Researcher: The target is protein ApaG from Bradyrhizobium sp.: MYRAVTRHIEVTVEPNFLPEKSSVADGRWFWSYTVVITNSGAETVQLRSRHWVITDGAGRQQEVRGEGVVGEQPVLAPGERFEYTSGVPLSTASGFMSGSYQMESASGEQFDIVVPAFSLDSPDGKRVLN

The starting binder is a nanobody, numbered sequentially along its chain: QVQLVESGGGLVQAGDSLRVSCAGSGFTFSTYALGWFRQAPGKEREFVASILPSGRTYYADSVRGRFTISRDNAESMMYLQMNSLKPEDTAVYYCAADKAGIINPDHREYIDYWGQGTQVTVSS

Predicted structure:
Amino acid sequence: MYRAVTRHIEVTVEPNFLPEKSSVADGRWFWSYTVVITNSGAETVQLRSRHWVITDGAGRQQEVRGEGVVGEQPVLAPGERFEYTSGVPLSTASGFMSGSYQMESASGEQFDIVVPAFSLDSPDGKRVLN
Amino acid sequence: QVQLVESGGGLVQAGDSLRVSCAGSGFTFSTYALGWFRQAPGKEREFVASILPSGRTYYADSVRGRFTISRDNAESMMYLQMNSLKPEDTAVYYCAADKAGIINPDHREYIDYWGQGTQVTVSS
């Protein structure tokens, strides 16, 4: 479980390797990741956009920017939370992701919250090679 | 063999309702994430709605409050009830299924299975 807090908004991430969507022969490794965003602050906020930085085991970087998450721009009143699960492929057996969400307060202020950097680990990435 | 077959499309007038259906076969329906996507002429395929094995639903902002996704695991059917239809809803509607229980609109290329689509046309 990976965790970060920005302006009383907590982001947790739990990645899981998916062998059923992966193929070593095809050079394809998949993970799910479950994100929980909890607003412990006093203001209602809305998630407007996301920014991901995905780094594979060879150090190659991919950036993803887009509106919302899973097709939604959730609104979080004080004490509310939003949970979603998404997936990420790599062409290497390990890597990591990091990122941010752009939030908007009820007053129209825009600010970023941190998504904690999290590892994408698989059994193949931990194997001792000769 | 996994198959997804959409039905129920047609021509309707703005303000009407329509229900499209997706029949699944060849897999354990209850464990898959399911979704609806649509593609209008000259546009990219876009996310409409999804429903996870848990029953959790997600909707694109453009359809929220008008469209309702549902699933019937016993009959291996997924539905999209479309109310208050607008000309902008005109598209081919595709069902999608994912064995890992994930529908990620940003990575449609990794969704496991797609139907052939059903045409919905909304006239003004």

Where does it sit?

Modeller: Every structure and outcome here is a computational prediction, not a measurement. The nanobody covers target strands that include F30, S32, R50 and F82 to P89, plus loops around K21 and E72. Its CDR2 and nearby framework face the E72 side, while CDR3 reaches across the strands to K21.

Researcher: How do R56F and T57I together alter the interaction?

Modeller: It is predicted to be diminished. In CDR2, R56 forms a salt bridge with target E72, whereas F56 finds no lasting contact. Position 57 only grazes E72 either way. Binder R64 also loses its bridge to E72, and Y58 its packing on target F82, so the cost may come from wider disturbance. The start remains the working design.

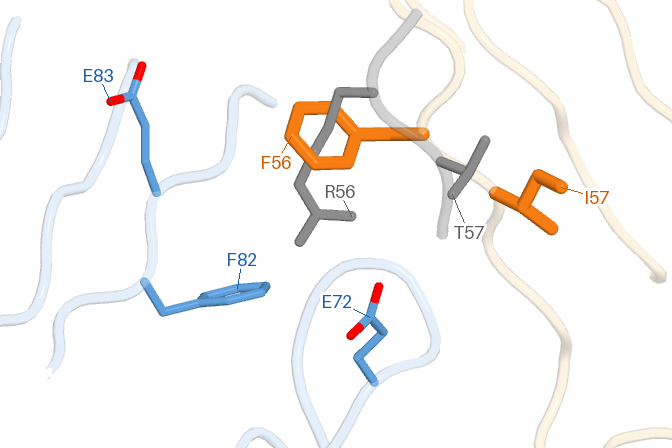
R56F and T57I near target E72, F82 and E83, with old side chains gray, new ones orange and target residues blue. These views use one predicted model apiece and draw its polar contacts as dashes; the description keeps to bonds found in a majority of the models.

Researcher: How do Y58D and Y59N change affinity?

Modeller: They probably lower it. In CDR2, Y58 lies against target V70, E72, F82 and Y84 and hydrogen-bonds to the E83 backbone, while Y59 is peripheral. The variant has no reliable placement. Trading a ring for a negative charge beside E72 is a plausible cause, though the replacements are not separated.

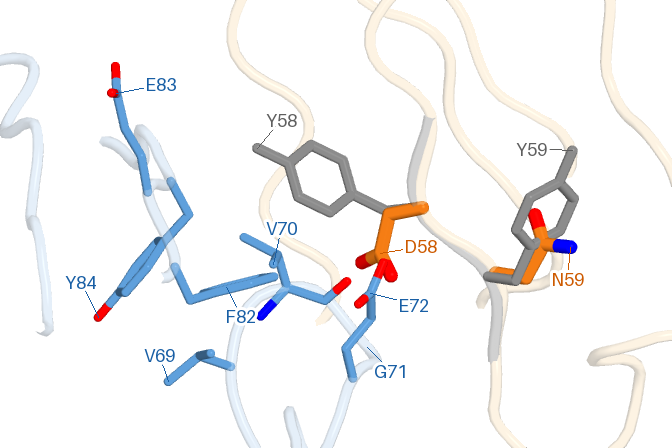
Y58D and Y59N, laid onto the earlier pose, near target V70, E72, F82 and Y84.

Researcher: What happens to binding with D98H and K99Y?

Modeller: It likely goes down sharply. In CDR3, D98 pairs with target K21 and K99 rests on target E20. The variant cannot be placed with confidence, perhaps because it gives up charges that complement this loop.

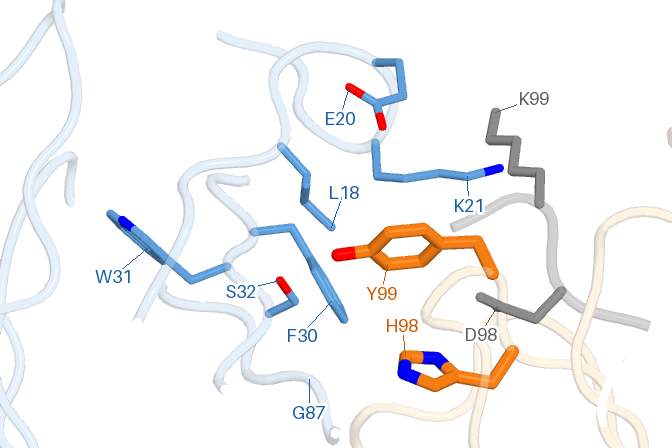
D98H and K99Y near target L18, E20, K21 and F30.

Researcher: What do Y58T, D106V and Y110L do to affinity?

Modeller: They greatly reduce predicted affinity, leaving the pose uncertain. Besides the ring at 58, they remove the CDR3 salt bridge from D106 to target R50 and the Y110 ring that lies on target F30 and P89. Any of these losses could matter.

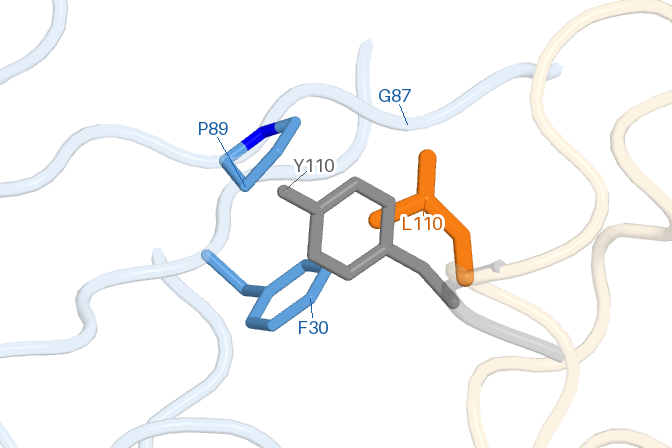
Y110L, laid onto the earlier pose, near target F30, G87 and P89.

Researcher: How is the interaction altered by Y59N, D98S and I103L?

Modeller: It is much diminished in the prediction, with no dependable pose. Y59 only skims target G71 and E72, and I103 in CDR3 skims V70. Suspicion therefore falls on D98S, since serine cannot form the salt bridge to target K21, but that is an inference.

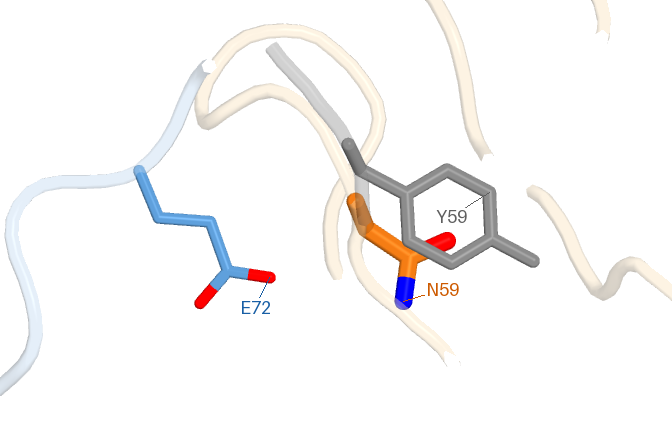
Y59N beside target E72.

Researcher: How does affinity change with Y58R and A100P?

Modeller: It probably falls. R58 gains a salt bridge to target E72 and keeps V70, but loses F82, Y84 and the hydrogen bond to E83. P100 in CDR3 adds target L18 to alanine's contact with K21. Binder F47, R64 and N104 also shed contacts. The new charge pair apparently does not make up for these losses.

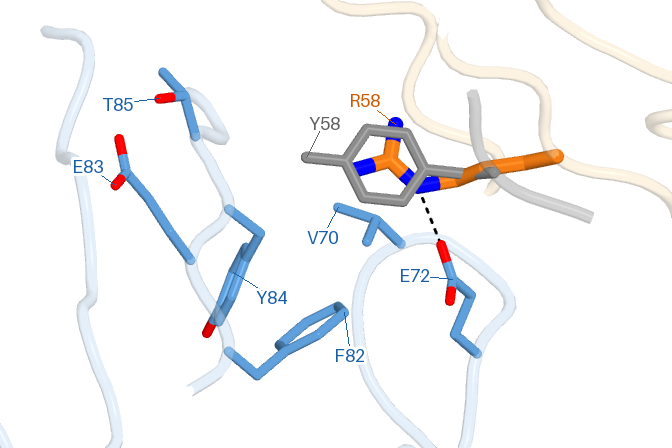
Y58R near target V70, E72, F82 and Y84.

Researcher: What happens to binding in the Y59F variant?

Modeller: It likely stays put. Y59 hardly meets the target, while F59 hydrogen-bonds to target E72 through its backbone, and binder R56 loses its bridge to E72. The tyrosine hydroxyl seems dispensable. The replacement is not kept.

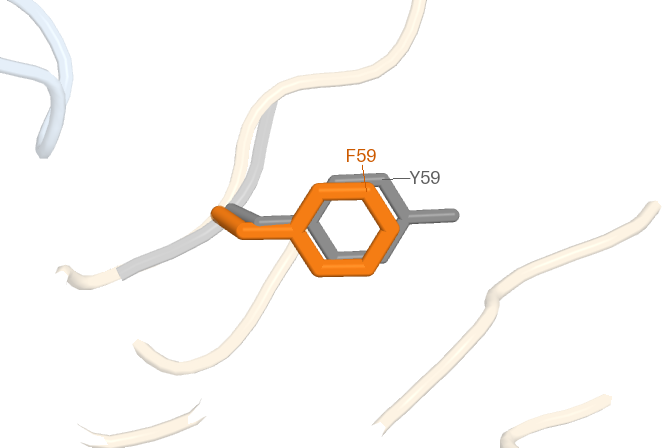
Y59F, with no target residue close enough to be drawn.

Researcher: What does N104R do to affinity?

Modeller: It leaves predicted affinity about the same. In CDR3, N104 hydrogen-bonds to target S86 and the G87 backbone, whereas R104 lies against V70. Binder H107 picks up G87 and I102 reaches target F30, while F47, Y58 and A100 each give up some packing. Gains seem to offset losses, and the start is still the working design.

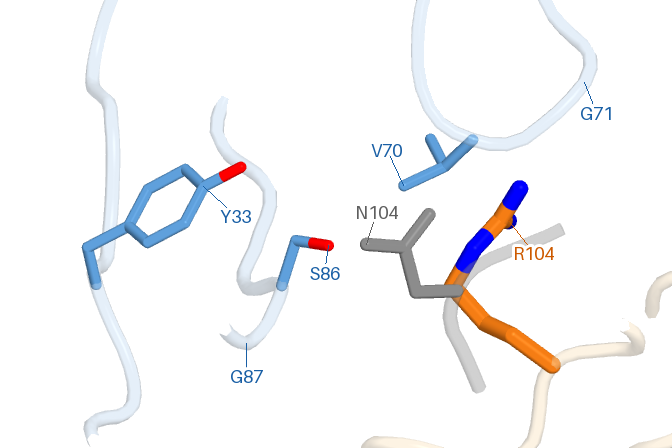
N104R near target V70, G71, S86 and G87.

Researcher: How do D98A and D106E alter the interaction?

Modeller: It is predicted to weaken, and the pose becomes unreliable. Alanine removes the charge facing target K21. Glutamate keeps the charge facing target R50 but lengthens the side chain, which could spoil the geometry. Either could be responsible.

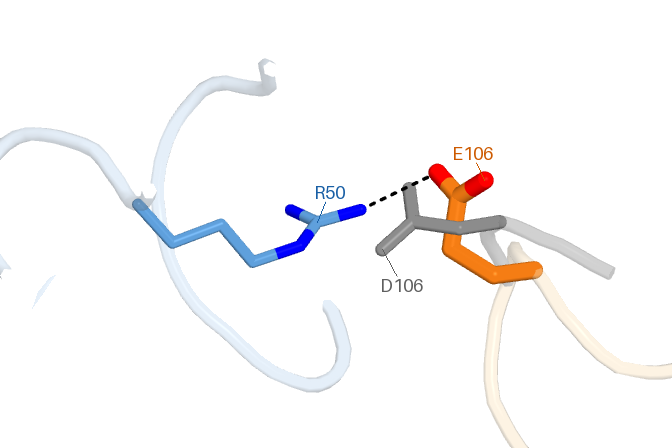
D106E beside target R50.

Researcher: How does I102F change affinity?

Modeller: It probably raises it a great deal. I102, in CDR3, sits on target S32 and S86. Phenylalanine keeps both and extends to L18, T85 and G87. Small side chains and a glycine leave the strand surface open, which probably suits a broad, flat ring. The bridge from binder R56 to target E72 disappears, so it looks inessential. This becomes the working design.

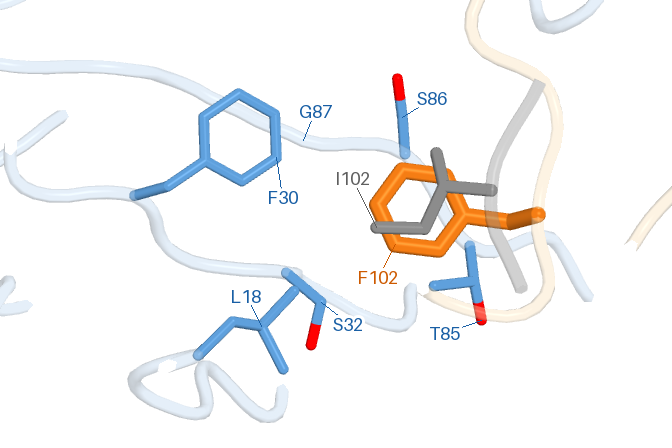
I102F near target L18, S32, T85, S86 and G87.

Researcher: What happens to binding with Y58V and F102T?

Modeller: It likely drops steeply, and no pose is trustworthy. Both replacements put a short, branched side chain where a ring was. They probably leave gaps, at target V70, F82 and Y84 for position 58, and from L18 to G87 for position 102.

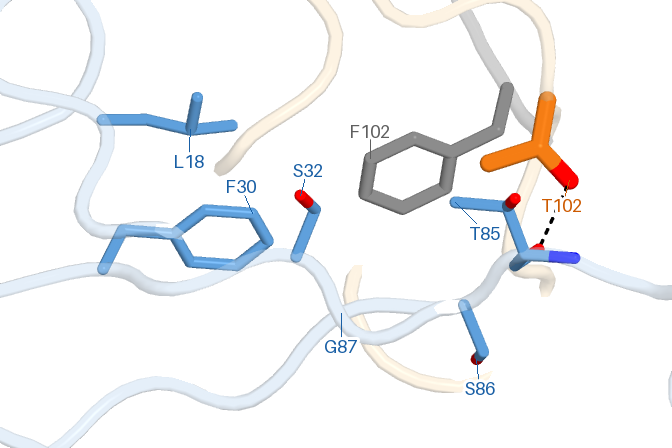
F102T near target L18, S32, T85, S86 and G87.

Researcher: What do Y59L and D98G do to affinity?

Modeller: They are expected to reduce it greatly, with the placement again uncertain. In the working design, Y59 bonds to target E72 through its backbone, which leucine could also do. Glycine removes the salt bridge to target K21 and may loosen CDR3, making it the likelier cause.

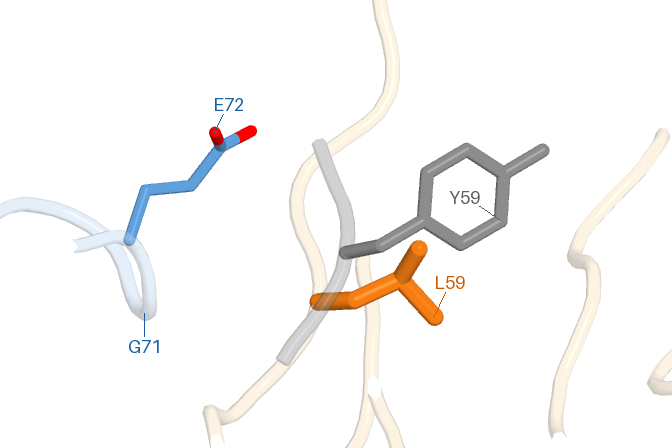
Y59L near target G71 and E72.

Researcher: How do K99Q and D106Q alter the interaction?

Modeller: The modelled interaction is diminished. K99 hydrogen-bonds to the target E20 backbone and leans on K21, while Q99 holds on to neither. Q106 still touches target R50 but, being neutral, forms no salt bridge. Binder A100 also slips off K21. Touching R50 may be a poor substitute for pairing with its charge, though both replacements could contribute.

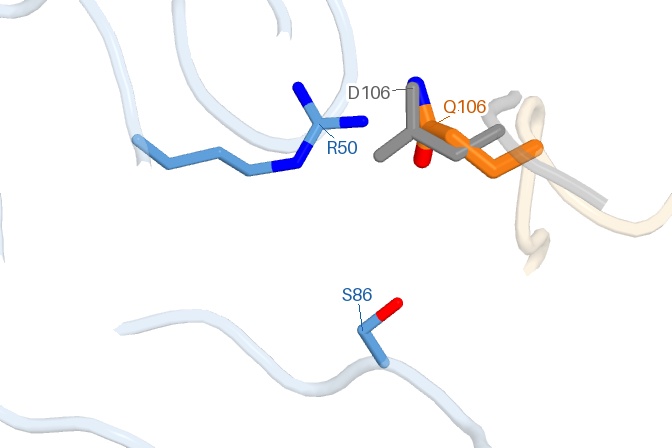
D106Q near target R50 and S86.

Researcher: How do R56S, Y58L and N104F change affinity?

Modeller: They probably lower it greatly, and no convincing pose emerges. R56 now only brushes target F82 and E83, so the more evident losses are the ring at 58 and the hydrogen bonds from N104 to target S86 and G87. Arginine was tolerated at 104, so those bonds alone are an unlikely explanation.

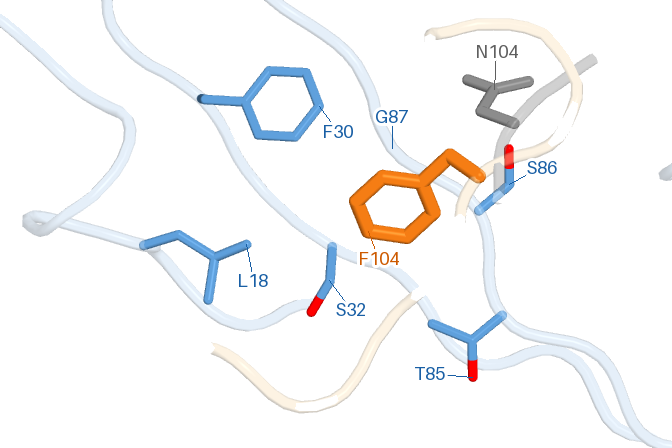
N104F near target S32, T85, S86 and G87.

Researcher: What happens to binding with K99M, F102H and N104I?

Modeller: It likely goes far down, with no settled placement. Methionine cannot make lysine's side-chain hydrogen bonds at target E20, and isoleucine cannot make asparagine's at S86 and G87. Histidine keeps a ring at 102, but a smaller, more polar one that may cover the strands less well.

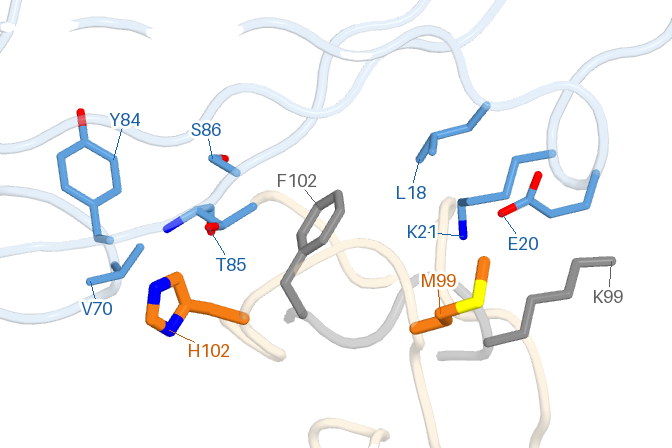
F102H and K99M near target L18, E20, K21, T85 and S86.

Researcher: What do P105V and R108I do to affinity?

Modeller: They raise predicted affinity. Both are in CDR3. Valine rests on target V70 as proline did, and position 108 has no persistent contact before or after. Around them, binder F47 gains target V70, N104 settles against G87, and K99 trades its hydrogen bond to E20 for packing. A100 and D106 lose packing on target K21 and R50, respectively. The contacts do not clearly explain the gain. Both replacements join the working design.

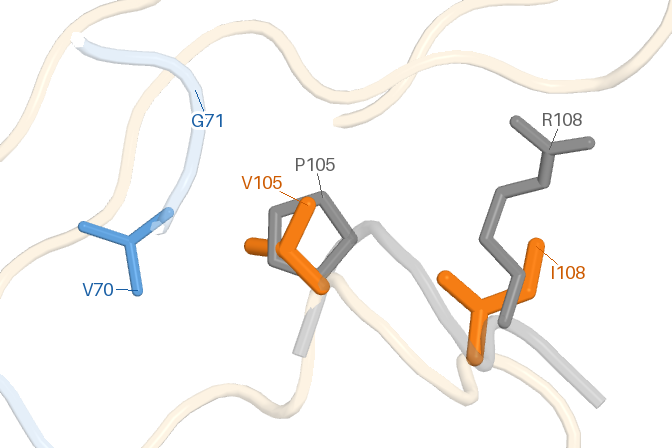
P105V and R108I, with target V70 and G71.

Researcher: How do N104G and H107Y alter the interaction?

Modeller: It is predicted to be much diminished. G104 loses asparagine's hold on target S86 and G87. In CDR3, Y107 keeps histidine's contact with target P89 and adds a hydrogen bond to Q62. However, binder Y58, K99 and F102 lose target Y84, E20 and L18, respectively. A flexible glycine or a bulkier ring may shift the loop.

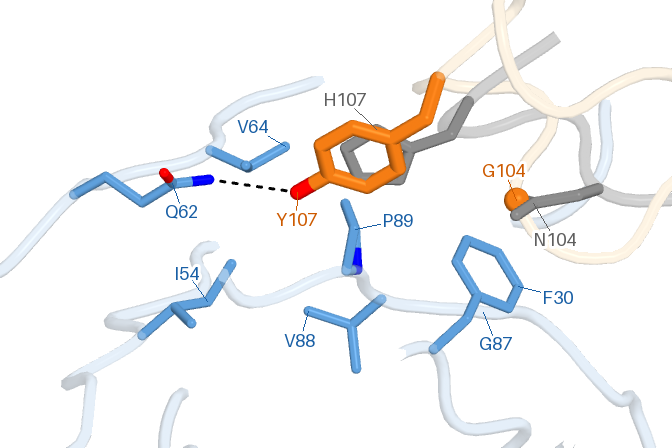
N104G and H107Y near target Q62, G87, V88 and P89.

Researcher: How do Y58F, Y59R and A100M change affinity?

Modeller: They probably raise it. F58 retains the packing on target V70, E72, F82 and Y84 without the hydrogen bond to E83, suggesting that the ring matters more than the hydroxyl. R59 keeps the backbone bond to E72 and adds a salt bridge. Where A100 only grazed target L18 and K21, the longer methionine lies against both and E20. Binder R64 and K99 lose some packing. All three replacements are kept, and none can be credited alone.

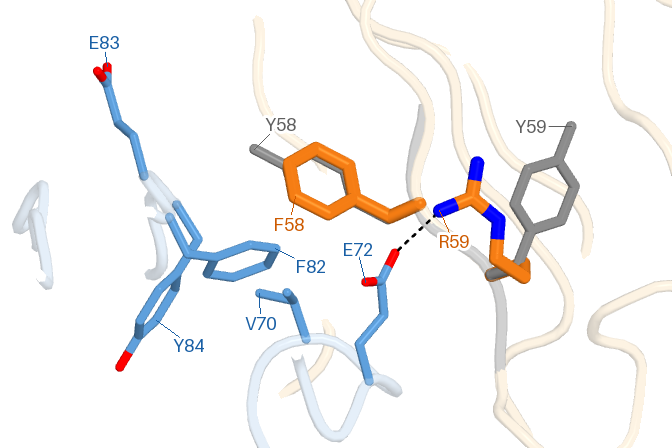
Y58F and Y59R near target V70, E72, F82 and Y84.

Researcher: Which design is best overall?

Modeller: That last one, which carries Y58F, Y59R, A100M, I102F, P105V and R108I. Its interface is modelled with confidence, and it is predicted to bind far better than the start.

Its sequence is: QVQLVESGGGLVQAGDSLRVSCAGSGFTFSTYALGWFRQAPGKEREFVASILPSGRTFRADSVRGRFTISRDNAESMMYLQMNSLKPEDTAVYYCAADKMGFINVDHIEYIDYWGQGTQVTVSS

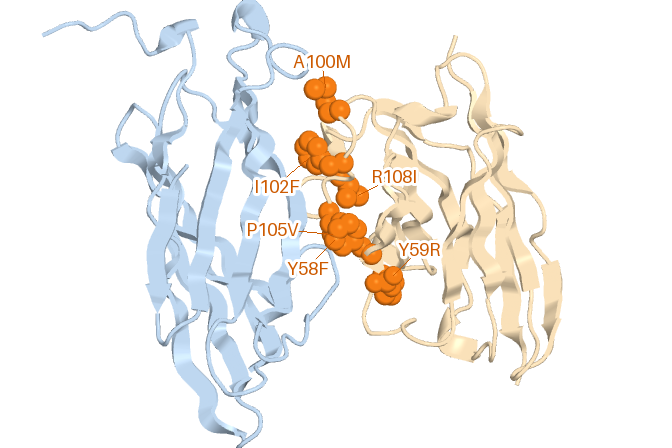
The final complex, with the target pale blue, the binder pale orange and side chains that differ from the start as orange spheres.

Researcher: What does this target want from a binder?

Modeller: The predictions favor aromatic rings on its strands, with matching charges around them. The clearest evidence is for phenylalanine at binder position 102, covering target L18, S32 and T85 to G87. They also favor a ring at 58 against target V70, F82 and Y84, and the best design retains Y110 on target F30 and P89.

Around those rings, binder D98 and D112 pair with target K21, D106 with R50, and R59 and R64 with E72. Binder M100 lies along the target's K21 loop, V105 covers V70, and N104 hydrogen-bonds to S86 and G87, although arginine was tolerated there in the starting design.

The predictions argue against non-aromatic side chains at 58, smaller or more polar ones at 102, giving up aspartate at 98 or 106, and glycine or hydrophobic residues at 104. Those changes always came alongside others, so each warning is an inference.